The target is a GIY-YIG domain-containing protein from Legionellales; GIY-YIG domains are best known from nucleases, enzymes that cut DNA. The chain shown may be one domain of the full protein.

Target sequence: MPEYTLYILLCDNQNLYTGITTDLDKRYQQHCNGSAAKYTRSFKPMAILKYWVIGSDRGQAQQLEYQVKKLPRTTKEHIIQHIHSTTELMNYLHHSKKLSGKHH

The site combines a helical face (R58, G59, Q62, Q63, E65, Y66, K69, K70), strand residues (Y4, Y17, I20, T21) and nearby loop residues (T22, S35, A36, A37), with R27 on another helix. Much of it is positively charged, though E65 adds a negative spot. The binder is a 74-residue helical miniprotein.

Starting binder: SAEQFRRIYRQVRDFLARRGISPSPEVLDLIAKRVYAGKDPNYEMPEDLDDDAFDAMSALLGDDMDAFYAAFYP

In the starting model, binder residues E47, D48 and D51 on helix 3 form salt bridges with target R27. On helix 4, binder D66 pairs with target K70 and hydrogen-bonds to target Y66, while binder Y69 packs on target Q63 and Y66. Binder R34 on helix 2 reaches target Q62 and E65, and binder Y73, near the chain's end, covers target G59 and Q62.

Structures and rankings here are all computed, and no experiment has tested them. Each candidate is compared with the current lead, which at first is the starting binder.

## Candidate 1: R34->T/Y73->Q

Two mutations, R34->T on helix 2 and Y73->Q in the final loop, give a candidate that ranks far worse in silico. The current lead stays. Before the change, R34 makes a salt bridge with target E65 and packs on target Q62, while Y73 packs on target G59 and Q62. The new model has no trustworthy placement for the complex, so there are no new contacts to read, and the two mutations can't be separated.

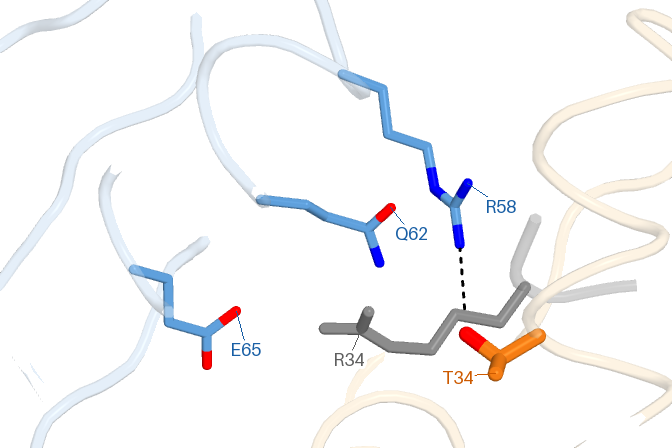
Close-up of R34->T with target residues R58, Q62 and E65; the old side chain is gray, the new one orange and the target blue. Only one of the repeated predictions is pictured each time, with dashes for its possible hydrogen bonds; some don't hold up in repeat predictions, and the text doesn't count them.

## Candidate 2: S22->E/A37->S

S22->E, in a loop, and A37->S, on helix 2, together outperform the current lead in silico, and both are carried forward. Residue 22 has no steady contact with the target in either form. At 37, alanine only packs on target R58, whereas serine also hydrogen-bonds to target R58 and Q62. The small polar side chain may help by adding those bonds, but the pair was tried together, so the gain can't be assigned to either mutation.

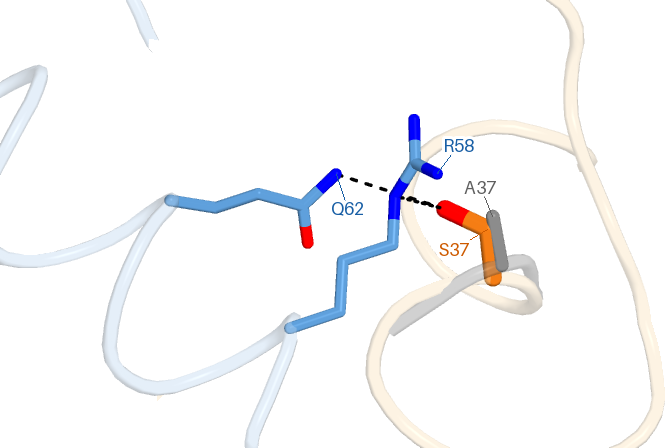
Close-up of A37->S with target residues R58 and Q62.

## Candidate 3: G38->A/D66->E

With G38->A on helix 2 and D66->E on helix 4, the candidate is a poorer predicted binder, and the current lead stays. Residue 38 only grazes the target in both versions. E66 keeps the salt bridge with target K70 and a hydrogen bond to target Y66, but loses the backbone hydrogen bond and the packing that D66 has there. Binder R34 also loses its backbone hydrogen bond to target Q62. Glutamate's extra length may disturb the fit around Y66, though G38->A could share the blame.

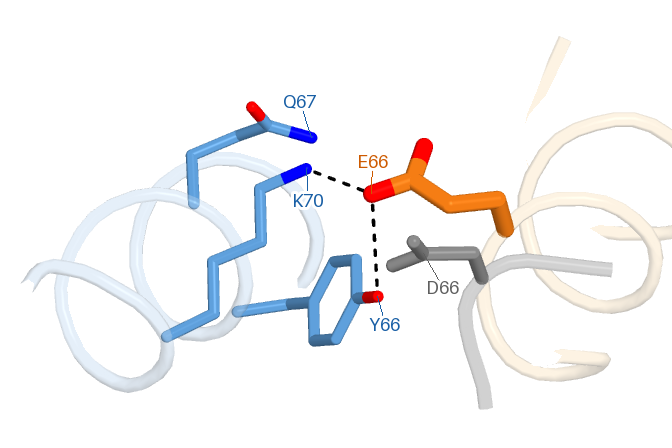
Close-up of D66->E with target residues Y66, Q67 and K70.

## Candidate 4: R34->L/E47->S

The mutations R34->L, on helix 2, and E47->S, on helix 3, are disfavored by the calculation when combined. The current lead stays. L34 keeps only the backbone hydrogen bond to target Q62, so the salt bridge with target E65 is gone. E47 had bonded to target T21 and T22 and paired with target R27; S47 merely brushes R27. Serine offers neither the charge nor the bulk of glutamate, a plausible part of the loss, but the pair leaves each share unknown.

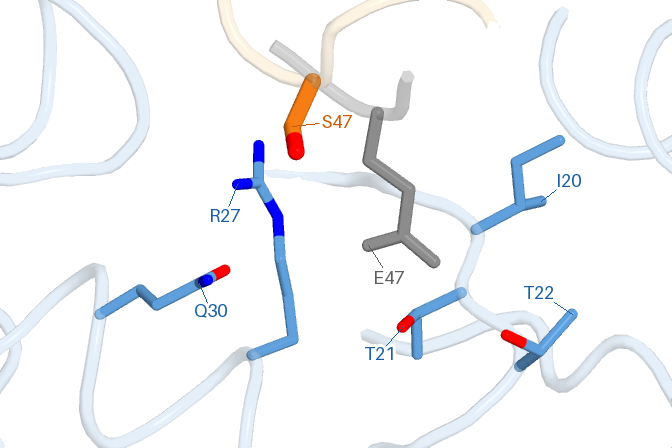
Close-up of E47->S with target residues I20, T21, T22, R27 and Q30.

## Candidate 5: D55->E

D55->E, on helix 3, ranks about level with the current lead, which stays. Neither aspartate nor glutamate holds a steady contact with the target here. The mutation also preserves the negative charge, so a near-neutral prediction is unsurprising.

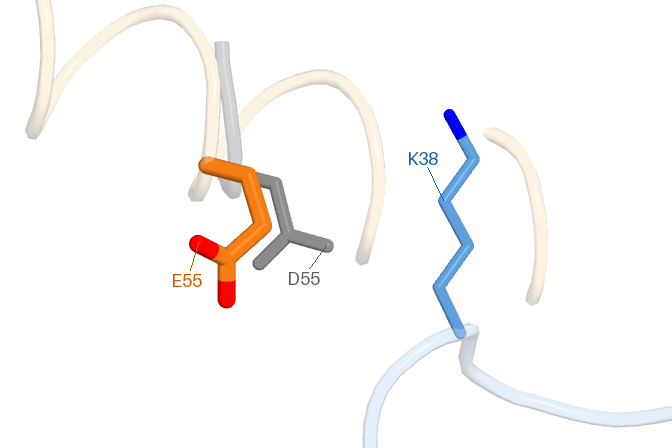
Close-up of D55->E with target residue K38.

## Candidate 6: R34->S

In silico, R34->S on helix 2 makes little difference to the ranking, and the current lead is kept. The salt bridge with target E65 disappears, while the backbone hydrogen bond to target Q62 remains and the serine side chain adds another to the same residue. Binder S37 and Y73 each lose a hydrogen bond to Q62. The new polar contact may offset part of what is lost, so the arginine's charge does not look essential on its own.

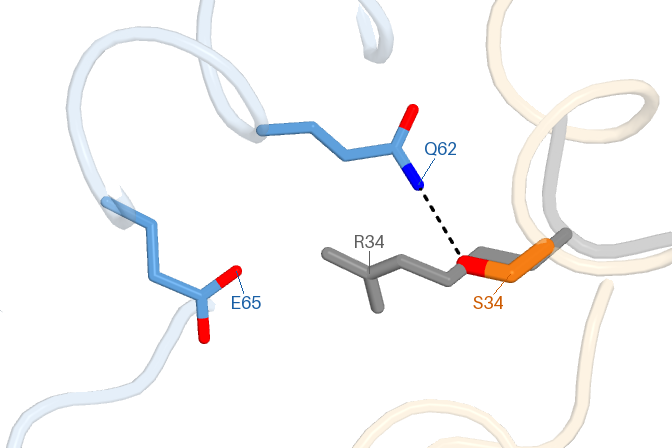
Close-up of R34->S with target residues Q62 and E65.

## Candidate 7: S37->W

S37->W, on helix 2, underperforms the current lead in silico and is not carried forward. S37 had hydrogen-bonded to target R58 and Q62. W37 instead packs broadly on target Y4, I20, R58 and Q62, and its backbone bonds to R58, as do those of binder D40 and Y43. Binder D50, however, loses its salt bridge with R58. More contact does not bring a better ranking here, perhaps because so large a side chain disturbs its surroundings.

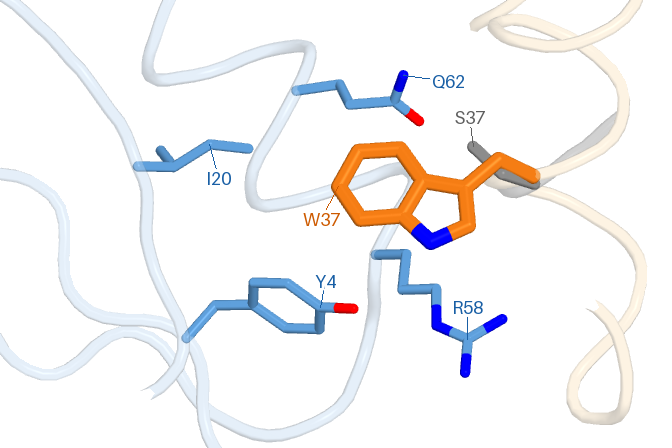
Close-up of S37->W with target residues Y4, I20, R58 and Q62.

## Candidate 8: D48->E

The calculation puts D48->E, on helix 3, about even with the current lead, which remains in place. D48 makes a salt bridge with target R27; E48 only skims target R27 and S35. The negative charge is still nearby, which may be why losing the defined pairing costs so little.

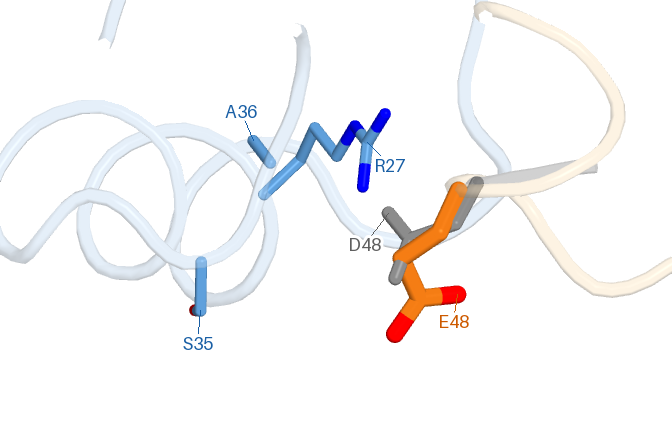
Close-up of D48->E with target residues R27, S35 and A36.

## Candidate 9: D66->E/Y69->R

D66->E and Y69->R, both on helix 4, together rank far worse in silico, so the current lead stays. D66 had bonded to target Y66 and K70, and Y69 had packed on target Q63 and Y66. The model no longer places this complex with confidence. With no reliable contacts to compare, the cause stays open, and neither mutation can be singled out from this candidate.

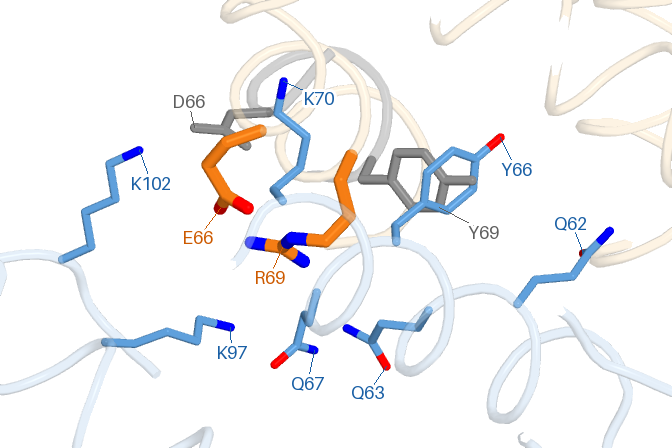
Close-up of D66->E/Y69->R with target residues Q62, Q63, Y66, Q67, K70, K97 and K102.

## Candidate 10: D50->N

D50->N, on helix 3, is neither clearly favored nor disfavored by the calculation, and the current lead stays. D50 pairs with target R58 but also sits near target E65, which has the same charge. N50 gives up the salt bridge and hydrogen-bonds to target Q62. Around it, binder S37 swaps its side-chain bond to R58 for a backbone one, and binder Y43 gains a backbone bond there. Losing both an attraction and a repulsion may roughly balance.

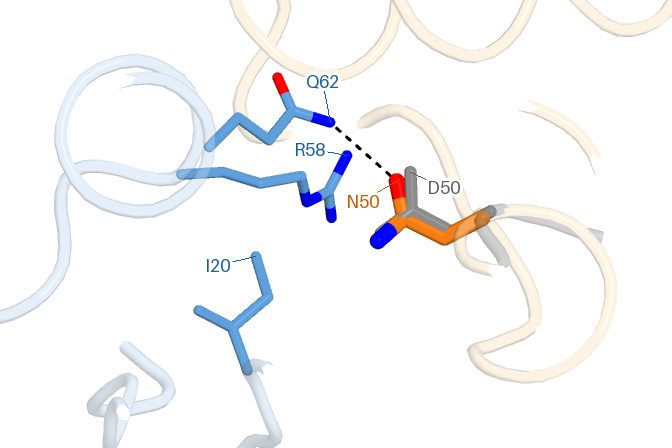
Close-up of D50->N with target residues I20, R58 and Q62.

## Candidate 11: S37->Q

At position 37 on helix 2, S37->Q is a far poorer predicted binder, and the current lead stays. Q37 still packs on target R58 and bonds to it through its backbone, but the serine's side-chain bonds to target R58 and Q62 are gone. Binder D48 and D50 also lose their salt bridges with target R27 and R58. Glutamine is polar too, so polarity alone is not enough; its greater size may be part of the problem, although size does not explain why it falls further than tryptophan.

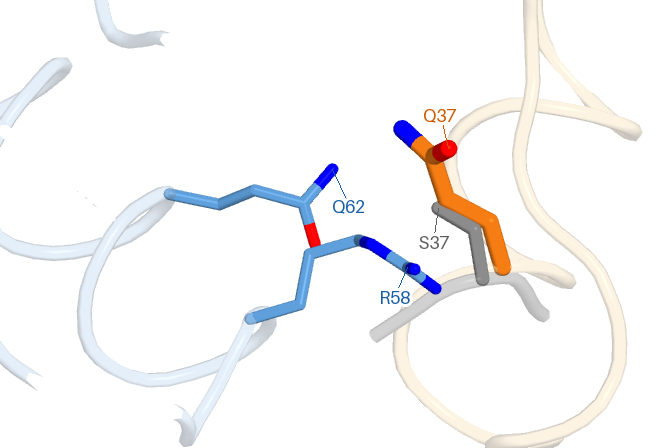
Close-up of S37->Q with target residues R58 and Q62.

## Candidate 12: D66->Y

D66->Y, on helix 4, ranks far worse in silico, leaving the current lead unchanged. The aspartate had hydrogen-bonded to target Y66 and formed a salt bridge with target K70. The tyrosine only grazes target Y66. It has no negative charge to pair with the lysine, a likely contributor to the drop.

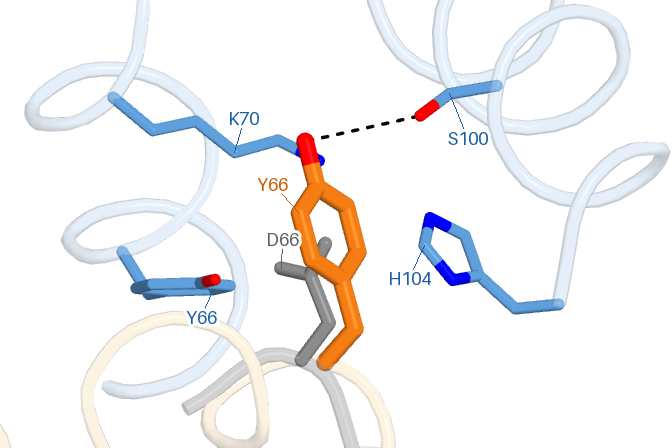
Close-up of D66->Y with target residues Y66, K70, S100 and H104.

## Candidate 13: Y69->W

The single mutation Y69->W, on helix 4, is strongly disfavored by the calculation, and the current lead stays. Y69 packs on target Q63 and Y66. With tryptophan, the model gives no dependable pose, so contacts can't explain the drop. It does show that another aromatic side chain is not an adequate substitute in this prediction.

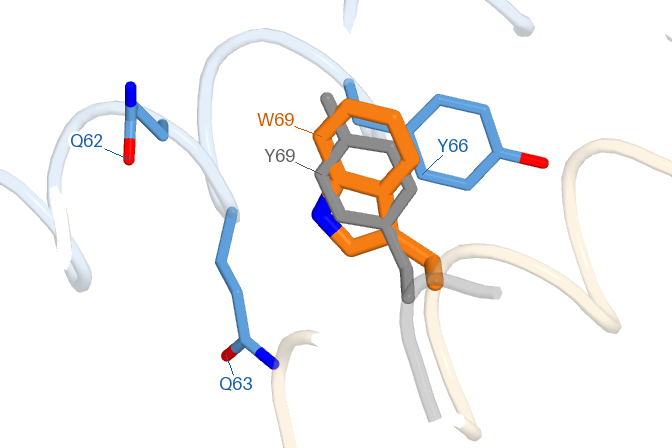
Close-up of Y69->W with target residues Q62, Q63 and Y66.

## Candidate 14: D50->E

D50->E, on helix 3, scarcely shifts the predicted ranking, and the current lead stays. E50 trades the salt bridge with target R58 for a hydrogen bond to target Q62, and binder S37 loses its hydrogen bond to R58. The polar contact with Q62 may compensate for the lost pairing.

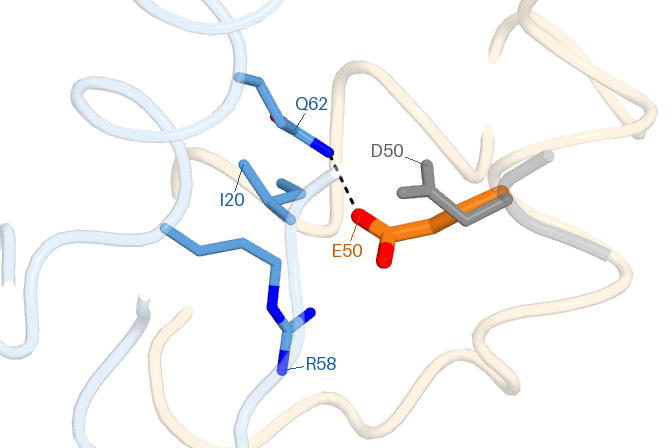
Close-up of D50->E with target residues I20, R58 and Q62.

## Candidate 15: E47->F

E47->F, on helix 3, ranks better in silico and becomes the current lead. The glutamate's salt bridge with target R27 and its hydrogen bonds to target T21 and T22 are gone. In their place, F47 packs on target Y4, I20, T21 and T22. A bulky, nonpolar aromatic ring probably suits this patch, where tyrosine and isoleucine offer greasy surface.

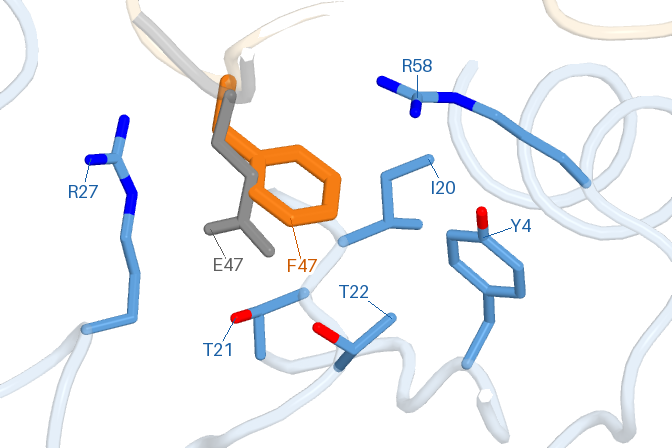
Close-up of E47->F with target residues Y4, I20, T21, T22, R27 and R58.

## Candidate 16: M45->F

M45->F, in the loop before helix 3, outperforms the current lead in silico and is carried forward. Residue 45 keeps the same backbone hydrogen bond to target R58 in both versions. The one listed gain is a backbone-to-backbone hydrogen bond between binder G38 and target G59. The contacts do not show how the new side chain would bring that about, so the reason stays uncertain.

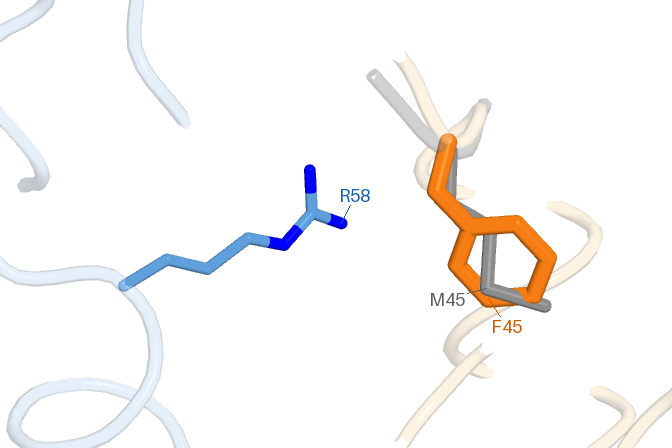
Close-up of M45->F with target residue R58.

## Candidate 17: D51->Y

D51->Y, on helix 3, is a poorer predicted binder, and the current lead stays. D51 hydrogen-bonds to target Y17, pairs with target R27 and packs on target A37. Y51 finds new hydrogen bonds, to target Y7 and the backbone of I20, and packs on R27 and A37. Binder Y73 loses a hydrogen bond to target Q62. The new contacts apparently do not make up for the lost negative charge facing R27.

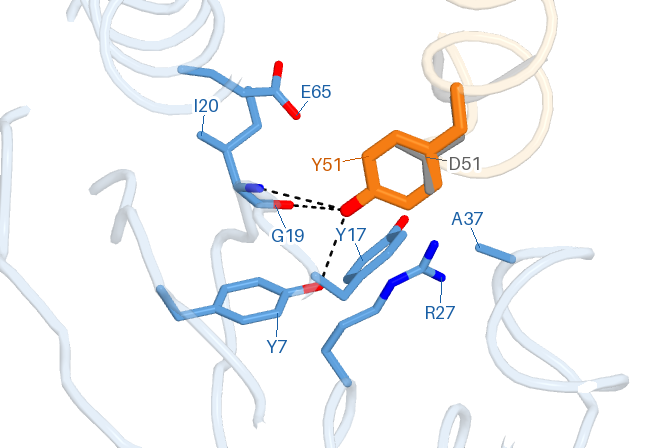
Close-up of D51->Y with target residues Y7, Y17, G19, I20, R27, A37 and E65.

## The overall best

The best design carries S22->E, A37->S, E47->F and M45->F, and is predicted to bind far better than the starting binder.

Final binder: SAEQFRRIYRQVRDFLARRGIEPSPEVLDLIAKRVYSGKDPNYEFPFDLDDDAFDAMSALLGDDMDAFYAAFYP

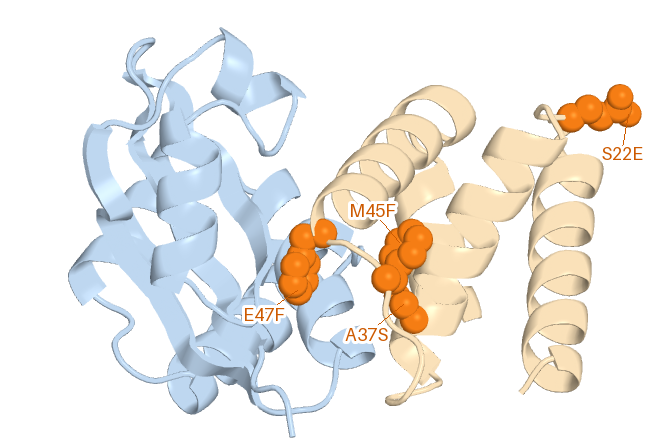
The whole final complex, with the target pale blue, the binder pale orange and the side chains that differ from the start shown as orange spheres.

## What this target wants from a binder

The predictions favor keeping helix 4 intact. Position 66 wants a compact negative side chain that can reach target Y66 and K70: tyrosine fares far worse, while glutamate appears only in losing pairs. Position 69 favors tyrosine against target Q63 and Y66, since tryptophan alone costs a great deal.

On helix 3, position 47 favors a large aromatic side chain against target Y4, I20, T21 and T22. Position 51 favors aspartate, facing target R27. Positions 48 and 50 are more forgiving: small changes that disturb their salt bridges leave the predicted ranking about the same.

On helix 2, position 37 favors small, polar serine over glutamine or tryptophan, though its advantage over alanine was seen only alongside S22->E. Position 34 tolerates serine; its leucine and threonine versions lost only in pairs, so their own effects are unknown, as is that of Y73->Q. Phenylalanine is favored at 45, for reasons the contacts leave unclear.

The broader lesson is to match each patch: negative charge toward the target's lysine and arginine, aromatic bulk where its surface is greasy, and little bulk at position 37. More contacts, or a new hydrogen bond, do not guarantee a better predicted binder.